User: What chemical problem does this site on a bacterial CoA-binding domain-containing protein pose for a minibinder?

Target: MLDSKTAIEWIKKHKKVAIVGLSPKDDRPSYHVGQFLMAQGFEVTPIHPAHAEILGRPAKASLAQLAPGEIDWLDLFLNPSRLMDLLPEITRLKPGMVWCQLGVVDEEFNRKVEALGVLLVSDRCPKIEWRS

Starting binder: QLLDKDYEGKVVVVPIRDEGGNYNAILIQPEKDGELDLKVAVFDSEEEFDKALEELKEKLGEDYVELKVDEVDVEDIFFN

Predicted structure:
């Protein structure tokens, strides 16, 4: 697992992020993280099956709608039991990093993502870690 | 909430149609350990979308449950 300081330095240089579970509801953590990253100049692609647009950005229903190279990294607000379902698309997309948000932890998923040579952060929030 | 054990044995289908021409469906099945099996289907056309939903209704009969997107807390079932 990559340390927070190194992860933050990496994402500051790789500004295209797909946020899986970015919510249009302002009582969800993903809403505020999405706003924060947009304010830092990130090109945010929301991944949400139920909304065509979130925070002024066109959304995709799933990762299957992204092409390799279209995004630099993934920010995951998934139920941990869903993480293994993403592995085929992560293998296809080959993002530079997968960032699992607070409470989004699955050790088998983490091992398999790292085995692909993909940088991994888990159980952290880039908004919280930003000042490190 | 709406998708807990009250739908055990059912396939809950949430059709999503937007004005941009996107046609998605969320398929939700309760599993034995209280977890949900969740799938997102994306369709290239309204015709394929409508056909797929009608075929599913016919196959499942009484086990088919359709909910509107605003009747489901998508945030809770996918994202926590």
């Amino acid at each position: 697992m990559l340390d927070s300081k190194t992860a933050i330095e990496w994402i500051k240089k790789h500004k295209k992020v797909a946020i899986v579970g970015l919510s249009p509801k302002d009582d969800r953590p993903s809403y505020h993280v999405g706003q924060f990253l947009m304010a830092q100049g990130f090109e945010v692609t929301p991944i949400h099956p139920a909304h065509a647009e979130i925070l002024g950005r066109p959304a995709k229903a799933s990762l299957a709608q992204l092409a390799p190279g279209e995004i630099d990294w993934l920010d995951l607000f998934l139920n941990p039991s869903r993480l293994m379902d993403l592995l085929p698309e992560i293998t296809r997309l080959k993002p530079g990093m997968v960032w699992c948000q607070l409470g989004v932890v699955d050790e088998e998923f983490n091992r398999k993502v790292e085995a692909l040579g993909v940088l991994l952060v888990s159980d952290r929030c880039p908004k919280i870690e930003w000042r490190s | 909430q709406l998708l807990d054990k009250d739908y055990e044995g059912k396939v809950v289908v949430v059709p999503i149609r937007d004005e941009g021409g996107n046609y998605n469906a969320i398929l939700i099945q309760p599993e034995k350990d209280g977890e949900l099996d969740l799938k997102v289907a994306v369709f290239d056309s309204e015709e394929e979308f409508d056909k797929a939903l009608e075929e599913l209704k016919e196959k499942l009969g009484e086990d088919y449950v359709e909910l509107k997107v605003d009747e489901v807390d998508v945030e809770d079932i996918f994202f926590n």

Reply: The site is mostly loops, with nonpolar side chains interspersed among charged and polar groups. A binder has to cover the greasy parts while compensating any polar group it takes away from water. All structures and binding effects here are computed, and only experiments could confirm them.

User: Binder Ile26 rests on target Pro49, while binder Glu75 hydrogen-bonds to target Ser23 and His48 and lies against Lys25 and Arg28. Is my colleague right that I26L/E75K binds more poorly than the starting design?

Reply: Yes, predicted binding is far poorer, so the starting design stays. The mutant has no reliable pose from which to read contacts. Lysine may be repelled by target Lys25 and Arg28, though I26L could contribute.

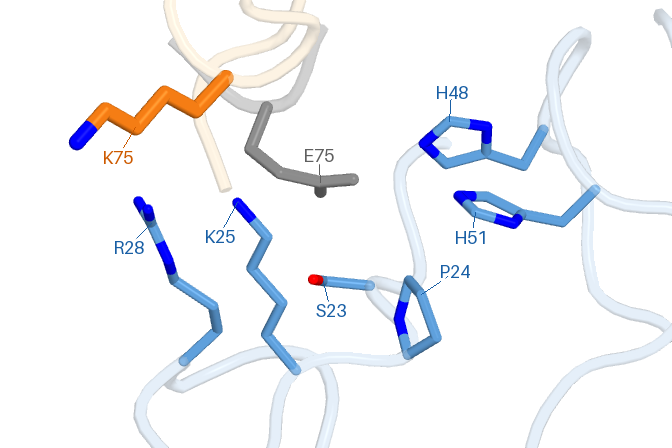
E75K is shown with the old side chain gray, the new one orange, and target residues including Ser23, Lys25, Arg28 and His48 blue. Dashes in these pictures mark polar contacts in a single prediction; some don't hold up in repeat predictions, and the text doesn't count them.

User: Tell me if E75D/N80K compromises binding. It shortens that same glutamate and replaces binder Asn80, which only grazes target Arg28 and Asn79.

Reply: It doesn't; predicted binding strengthens, making this the best design so far. Binder Asp75 keeps the hydrogen bonds and adds a salt bridge to target Lys25. Binder Lys80 pairs its backbone with that of target Phe77 and lies against Val104, and both new residues bond to target Arg28 through their backbones. Either mutation could explain the gain.

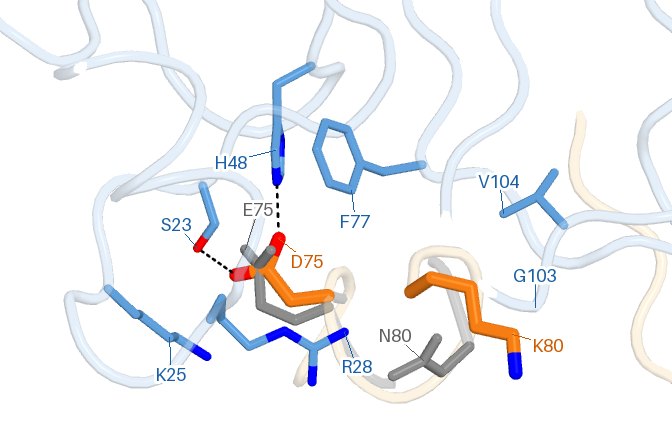
E75D/N80K is shown with target Ser23, Lys25, Arg28, His48, Phe77 and Val104.

User: Binder Phe79 nestles among target Gly21, His48, Pro49, Phe77 and Leu78, and binder Glu35 brushes target Ser81. Is binding diminished in E35D/F79T?

Reply: Yes, it is predicted to fall below the best design so far. Binder Asp35 remains peripheral, while Thr79 hardly reaches the target. Threonine is probably too small and polar to fill the hollow that the ring occupies.

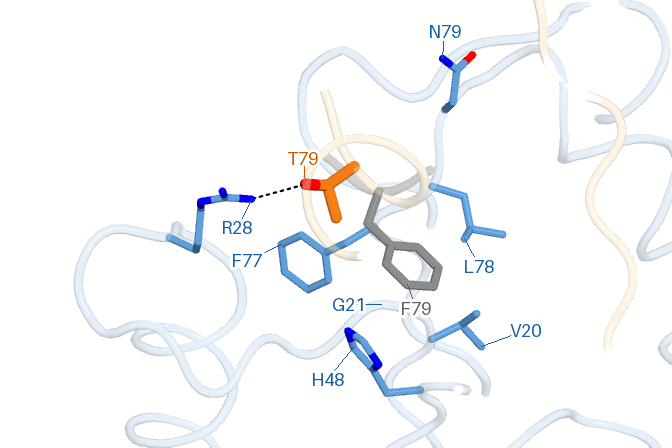
F79T is shown with target Val20, Gly21, His48, Phe77 and Leu78.

User: Binder Asp4 has no lasting target contact, whereas Lys80 meets target Arg28, Phe77 and Val104. Does D4P/K80N retain, exceed or fall short of the binding of the best design so far?

Reply: It retains about the same predicted binding and is not carried forward. Binder Asn80 loses the bond to target Arg28, but keeps the backbone pairing with Phe77 and bonds to the Leu102 backbone. This suggests that lysine is dispensable and that E75D matters more in the earlier gain.

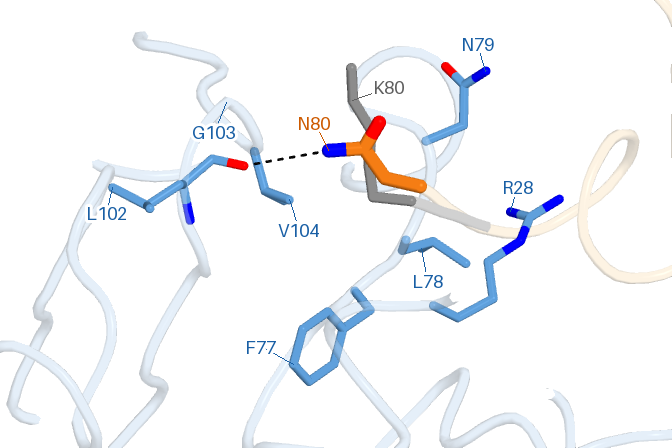
K80N is shown with target Arg28, Phe77, Leu102 and Val104.

User: Binder Leu36 skims target Arg82, and binder Asp73 forms a salt bridge with target Lys25. With L36Y/D73Y, would binding suffer?

Reply: Yes, it is expected to suffer, so the pair is dropped. The backbone of binder Tyr36 bonds to target Arg82, but binder Tyr73 finds no stable partner. Losing the salt bridge plausibly outweighs the new bond.

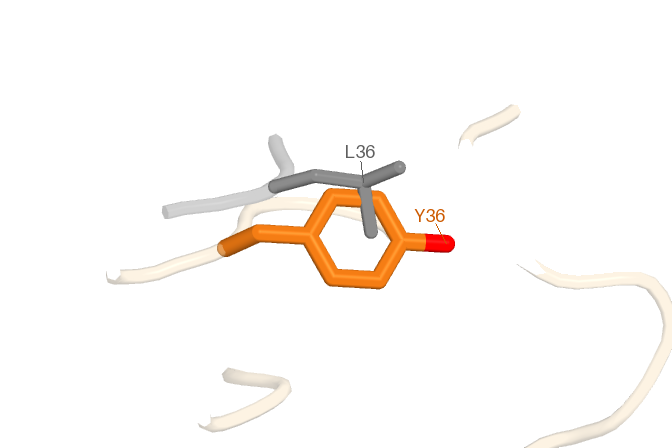
L36Y is shown, with no target residue near enough to draw.

User: Binder Asp18 touches target Ala52, and binder Asn22 has no regular partner on the target. My colleague thinks D18L/N22Q binds more poorly. Is that true?

Reply: No, it is predicted to bind more strongly and becomes the best design so far. Binder Leu18 spreads across target Ala50, His51 and Ala52, while binder Gln22 makes only glancing contact. A nonpolar side chain likely suits this alanine-rich loop better than a carboxylate, which is costly to strip of water.

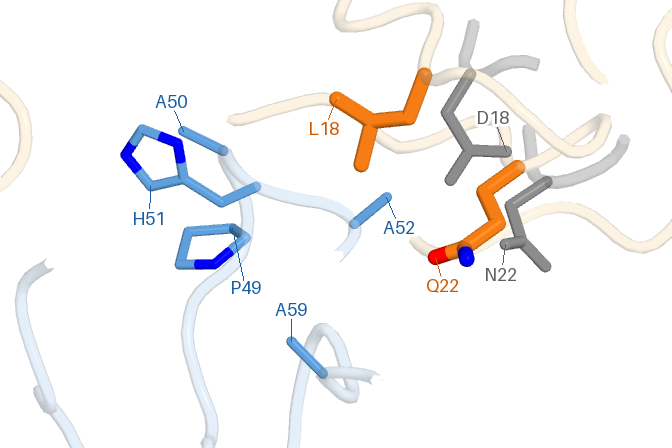
D18L/N22Q is shown with target Ala50, His51, Ala52 and Ala59.

User: Binder Ile16 sits on target Ala50, and binder Lys80 still meets target Arg28, Phe77 and Val104. Tell me if I16P/K80I compromises binding.

Reply: Yes, modelled binding is compromised, and neither mutation is kept. Binder Pro16 still touches target Ala50, and binder Ile80 gives up only the bond to target Arg28. Asparagine loses that bond without evident cost, so suspicion falls on proline, which lacks an amide hydrogen and may disturb the binder's first strand.

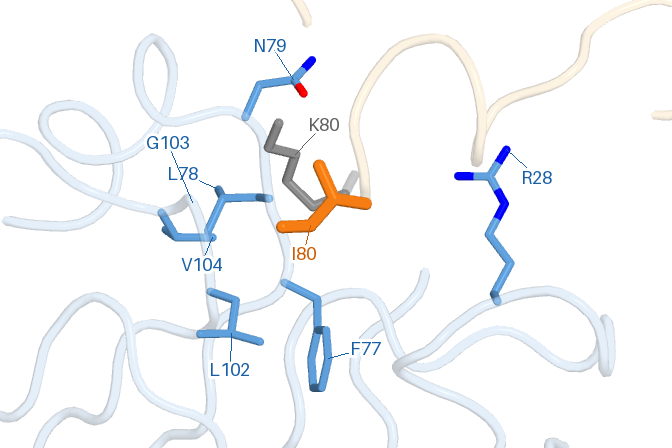
K80I is shown with target Arg28, Phe77 and Val104.

User: Binder Val74 covers target His48, Pro49 and Ala50, and binder Phe79 fills its hollow, now reaching target Val20 too. Is binding diminished in V74L/F79M?

Reply: Yes, computed binding is diminished, so the pair is set aside. Binder Leu74 holds on to only target His48, and binder Met79 packs against only target Phe77. Both remain hydrophobic, which suggests that shape matters as well as greasiness.

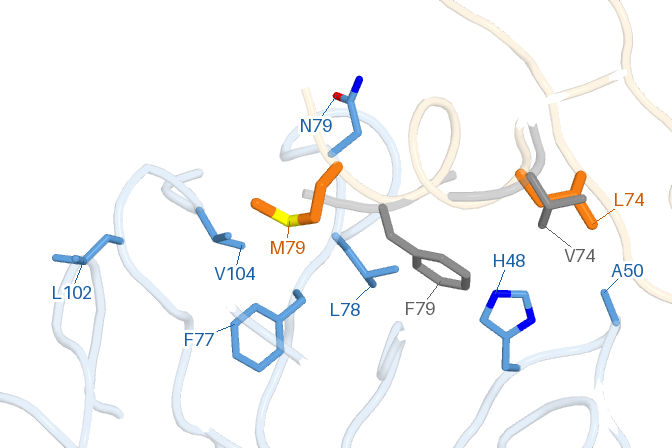
V74L/F79M is shown with target His48, Ala50, Phe77 and Leu78.

User: Binder Leu38 leans on target Arg82, and binder Asp76 lightly touches target Arg28 and Asn79. Determine whether L38P/D76K retains, exceeds or falls short of the best design so far.

Reply: It exceeds it in predicted binding, and both mutations carry forward. Binder Pro38 stays against target Arg82, and the backbone of binder Lys76 bonds to target Asn79. That bond needs no lysine side chain, and like charges also draw close elsewhere, so the contacts do not clearly explain the gain.

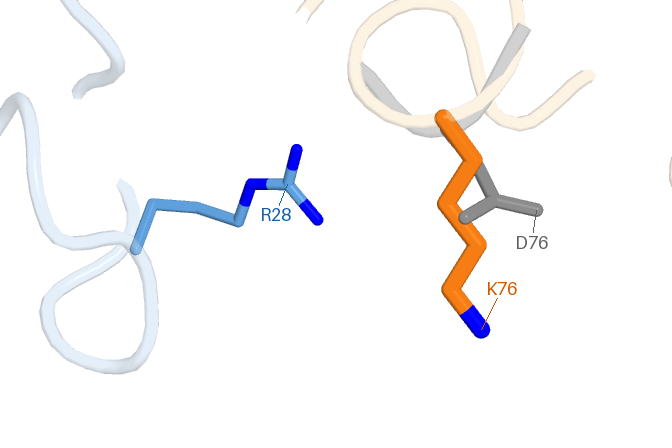
D76K is shown with target Arg28.

User: With binder Pro38 against target Arg82 and binder Phe79 in its hollow, would binding suffer from P38K/F79M?

Reply: Yes, predicted binding suffers greatly, and the mutant is discarded. Binder Lys38 still lies on target Arg82, but binder Asp37 loses its salt bridge to that arginine, and binder Met79 packs against just target Gly21 and His48. A poorly filled hollow and added positive charge beside an arginine may both hurt.

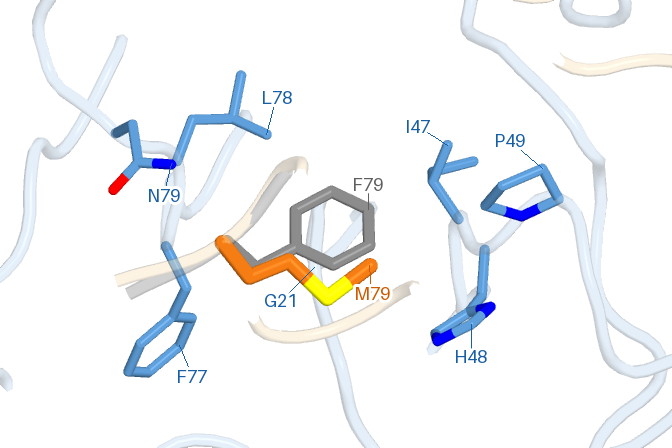
F79M is shown with target Gly21, His48, Pro49, Phe77 and Leu78.

User: Binder Leu18 spans target Ala50 to Ala52, and binder Lys39 pairs with target Asp85 near Arg82. Is my colleague right to expect poorer binding from L18D/K39R?

Reply: Yes, the prediction is weaker binding, so neither mutation stays. Binder Asp18 reaches only target Ala52, and binder Arg39 loses the salt bridge. This fits a preference for leucine at binder position 18, although the lost charge pair may share the blame.

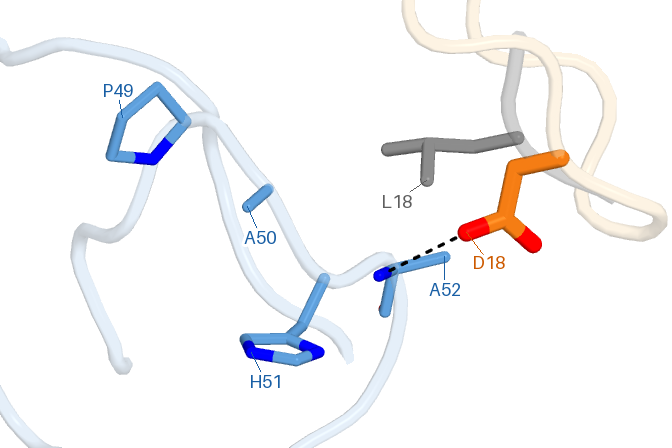
L18D is shown with target Pro49, Ala50, His51 and Ala52.

User: Tell me if L18Y/D37W compromises binding. It replaces that same leucine and binder Asp37, which pairs with target Arg82 close to Asp85.

Reply: Yes, modelled binding is severely compromised, and the pair is dropped. Binder Tyr18 bonds to the backbone of target His51 but leaves Ala50. Binder Trp37 lies against target Arg82 with no salt bridge. These bulky rings probably cost a snug fit, a useful charge, or both.

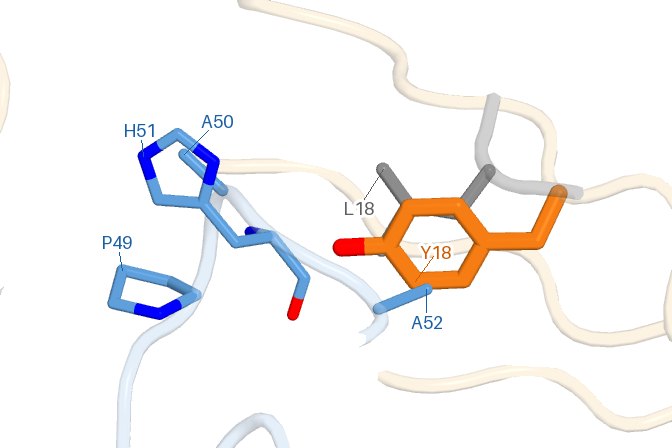
L18Y is shown with target Pro49, Ala50, His51 and Ala52.

User: Binder Glu19 grazes target Ala52, and binder Asp75 bonds to target Ser23, His48 and Lys25. Is binding diminished in E19D/D75T?

Reply: Yes, predicted binding is sharply diminished, so this is not kept. Binder Asp19 makes no lasting contact, and Thr75 merely rests on target His48, without the hydrogen bonds or salt bridge. The likely cause is that a neutral hydroxyl cannot replace a carboxylate in this polar cluster.

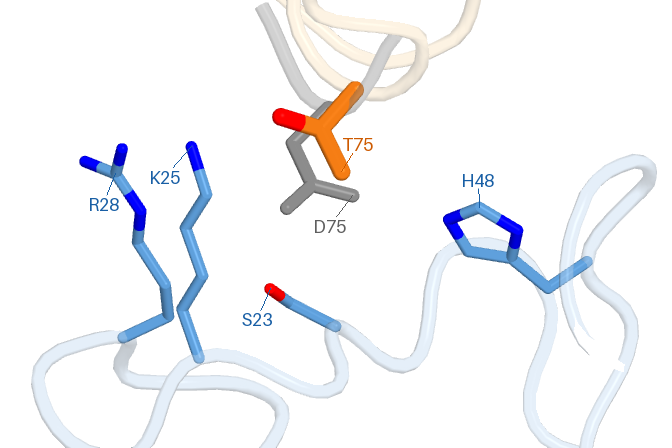
D75T is shown with target Ser23, Lys25, Arg28 and His48.

User: Binder Asp33 has no persistent target contact, and the backbone of binder Phe78 bonds to target Asn79. Does D33N/F78L retain, exceed or fall short of the best design so far?

Reply: It exceeds it in computed binding and takes its place. Binder Leu78 keeps the backbone pairing, settles on target Pro49 and adds a bond from its backbone to target Arg82. Binder Asn33 remains unengaged, so a better fit of leucine is the likelier explanation, though no mutant isolates it.

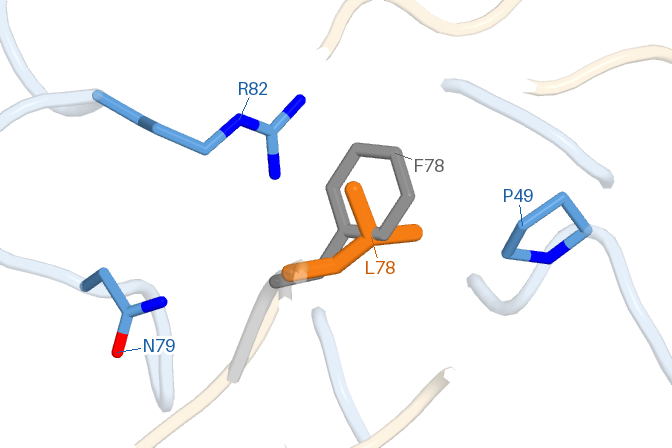
F78L is shown with target Pro49, Asn79 and Arg82.

User: Binder Leu56, in a helix, and Asp63, in a loop, do not consistently touch the target. Would binding suffer with L56F/D63K?

Reply: No, it is expected to hold about steady, and the best design so far is unchanged. Neither new residue engages the target, which probably explains the tolerance.

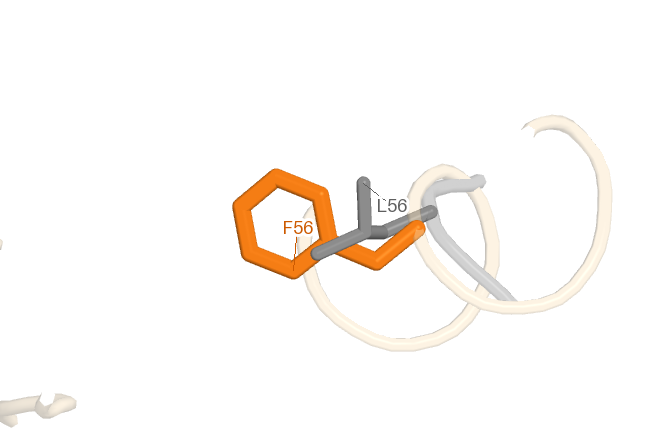
L56F is shown, with no target residue close enough to draw.

User: Binder Leu78 meets target Pro49, Asn79 and Arg82, next to binder Phe79 in its hollow. My colleague thinks L78I/F79H binds more poorly. Do you agree?

Reply: Yes, predicted binding is far poorer, and the pair is discarded. Binder Ile78 still touches target Pro49 but loses the backbone pairing with Asn79, and binder His79 packs against only target Gly21. Binder Lys80 also lets go of target Phe77. A more polar ring, perhaps together with isoleucine's branching near the backbone, seems to unseat the binder's tail.

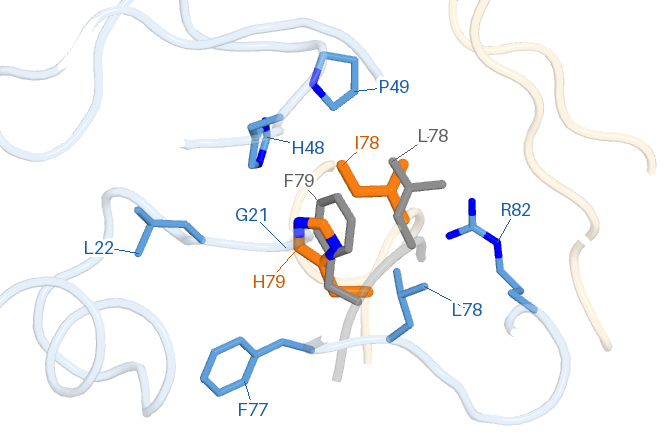
L78I/F79H is shown with target Gly21, His48, Pro49, Phe77 and Arg82.

User: Binder Gln29 and Phe43 lie in strands without stable target contacts. Tell me if Q29H/F43Y compromises binding.

Reply: No, modelled binding is intact at about the same level, and the mutations are not adopted. Binder His29 and Tyr43 likewise stay off the target, presumably why little changes.

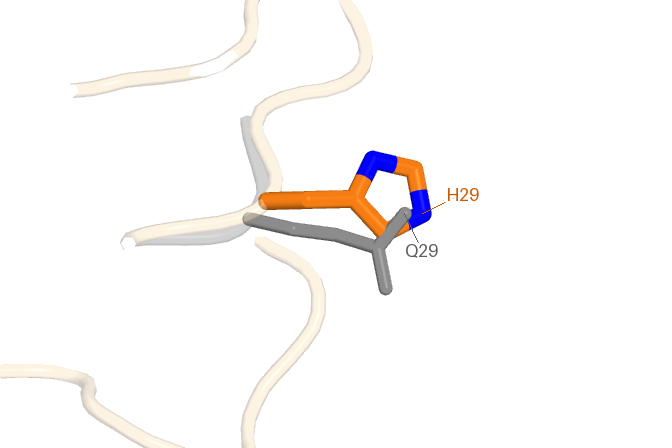
Q29H is shown, with no target residue within drawing range.

User: Which design is best overall?

Reply: The one carrying D18L/N22Q/D33N/L38P/E75D/D76K/F78L/N80K. It has a confidently modelled interface and is predicted to bind far better than the start.

Final binder: QLLDKDYEGKVVVVPIRLEGGQYNAILIQPEKNGELDPKVAVFDSEEEFDKALEELKEKLGEDYVELKVDEVDVDKILFK

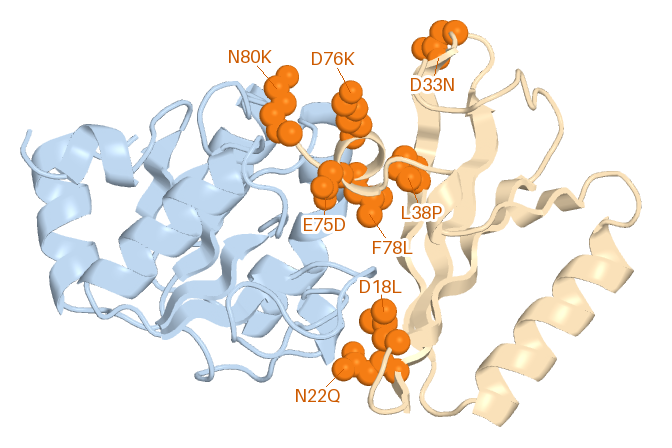
The final complex is shown with the target pale blue, the binder pale orange, and side chains that differ from the start as orange spheres.

User: What does this target want from a binder?

Reply: The predictions favor phenylalanine at binder position 79, filling the hollow lined by target Val20, Gly21, His48, Pro49, Phe77 and Leu78, and aspartate at binder position 75, linking target Ser23, Lys25 and His48. Around these they favor aliphatic side chains, with binder Ile16, Leu18, Ile26, Val40, Val74 and Leu78 covering the target loop from His48 to Ala52. Binder Asp73 and Lys39 offer opposite charges to target Lys25 and Asp85, while binder positions 78 and 80 pair backbones with the target, the latter accepting lysine or asparagine.

Because the mutations come in pairs, individual preferences remain inferences. On the binder, the predictions argue against threonine, methionine or histidine at 79, losing the acid at 73 or 75, aspartate or tyrosine at 18, and proline at 16.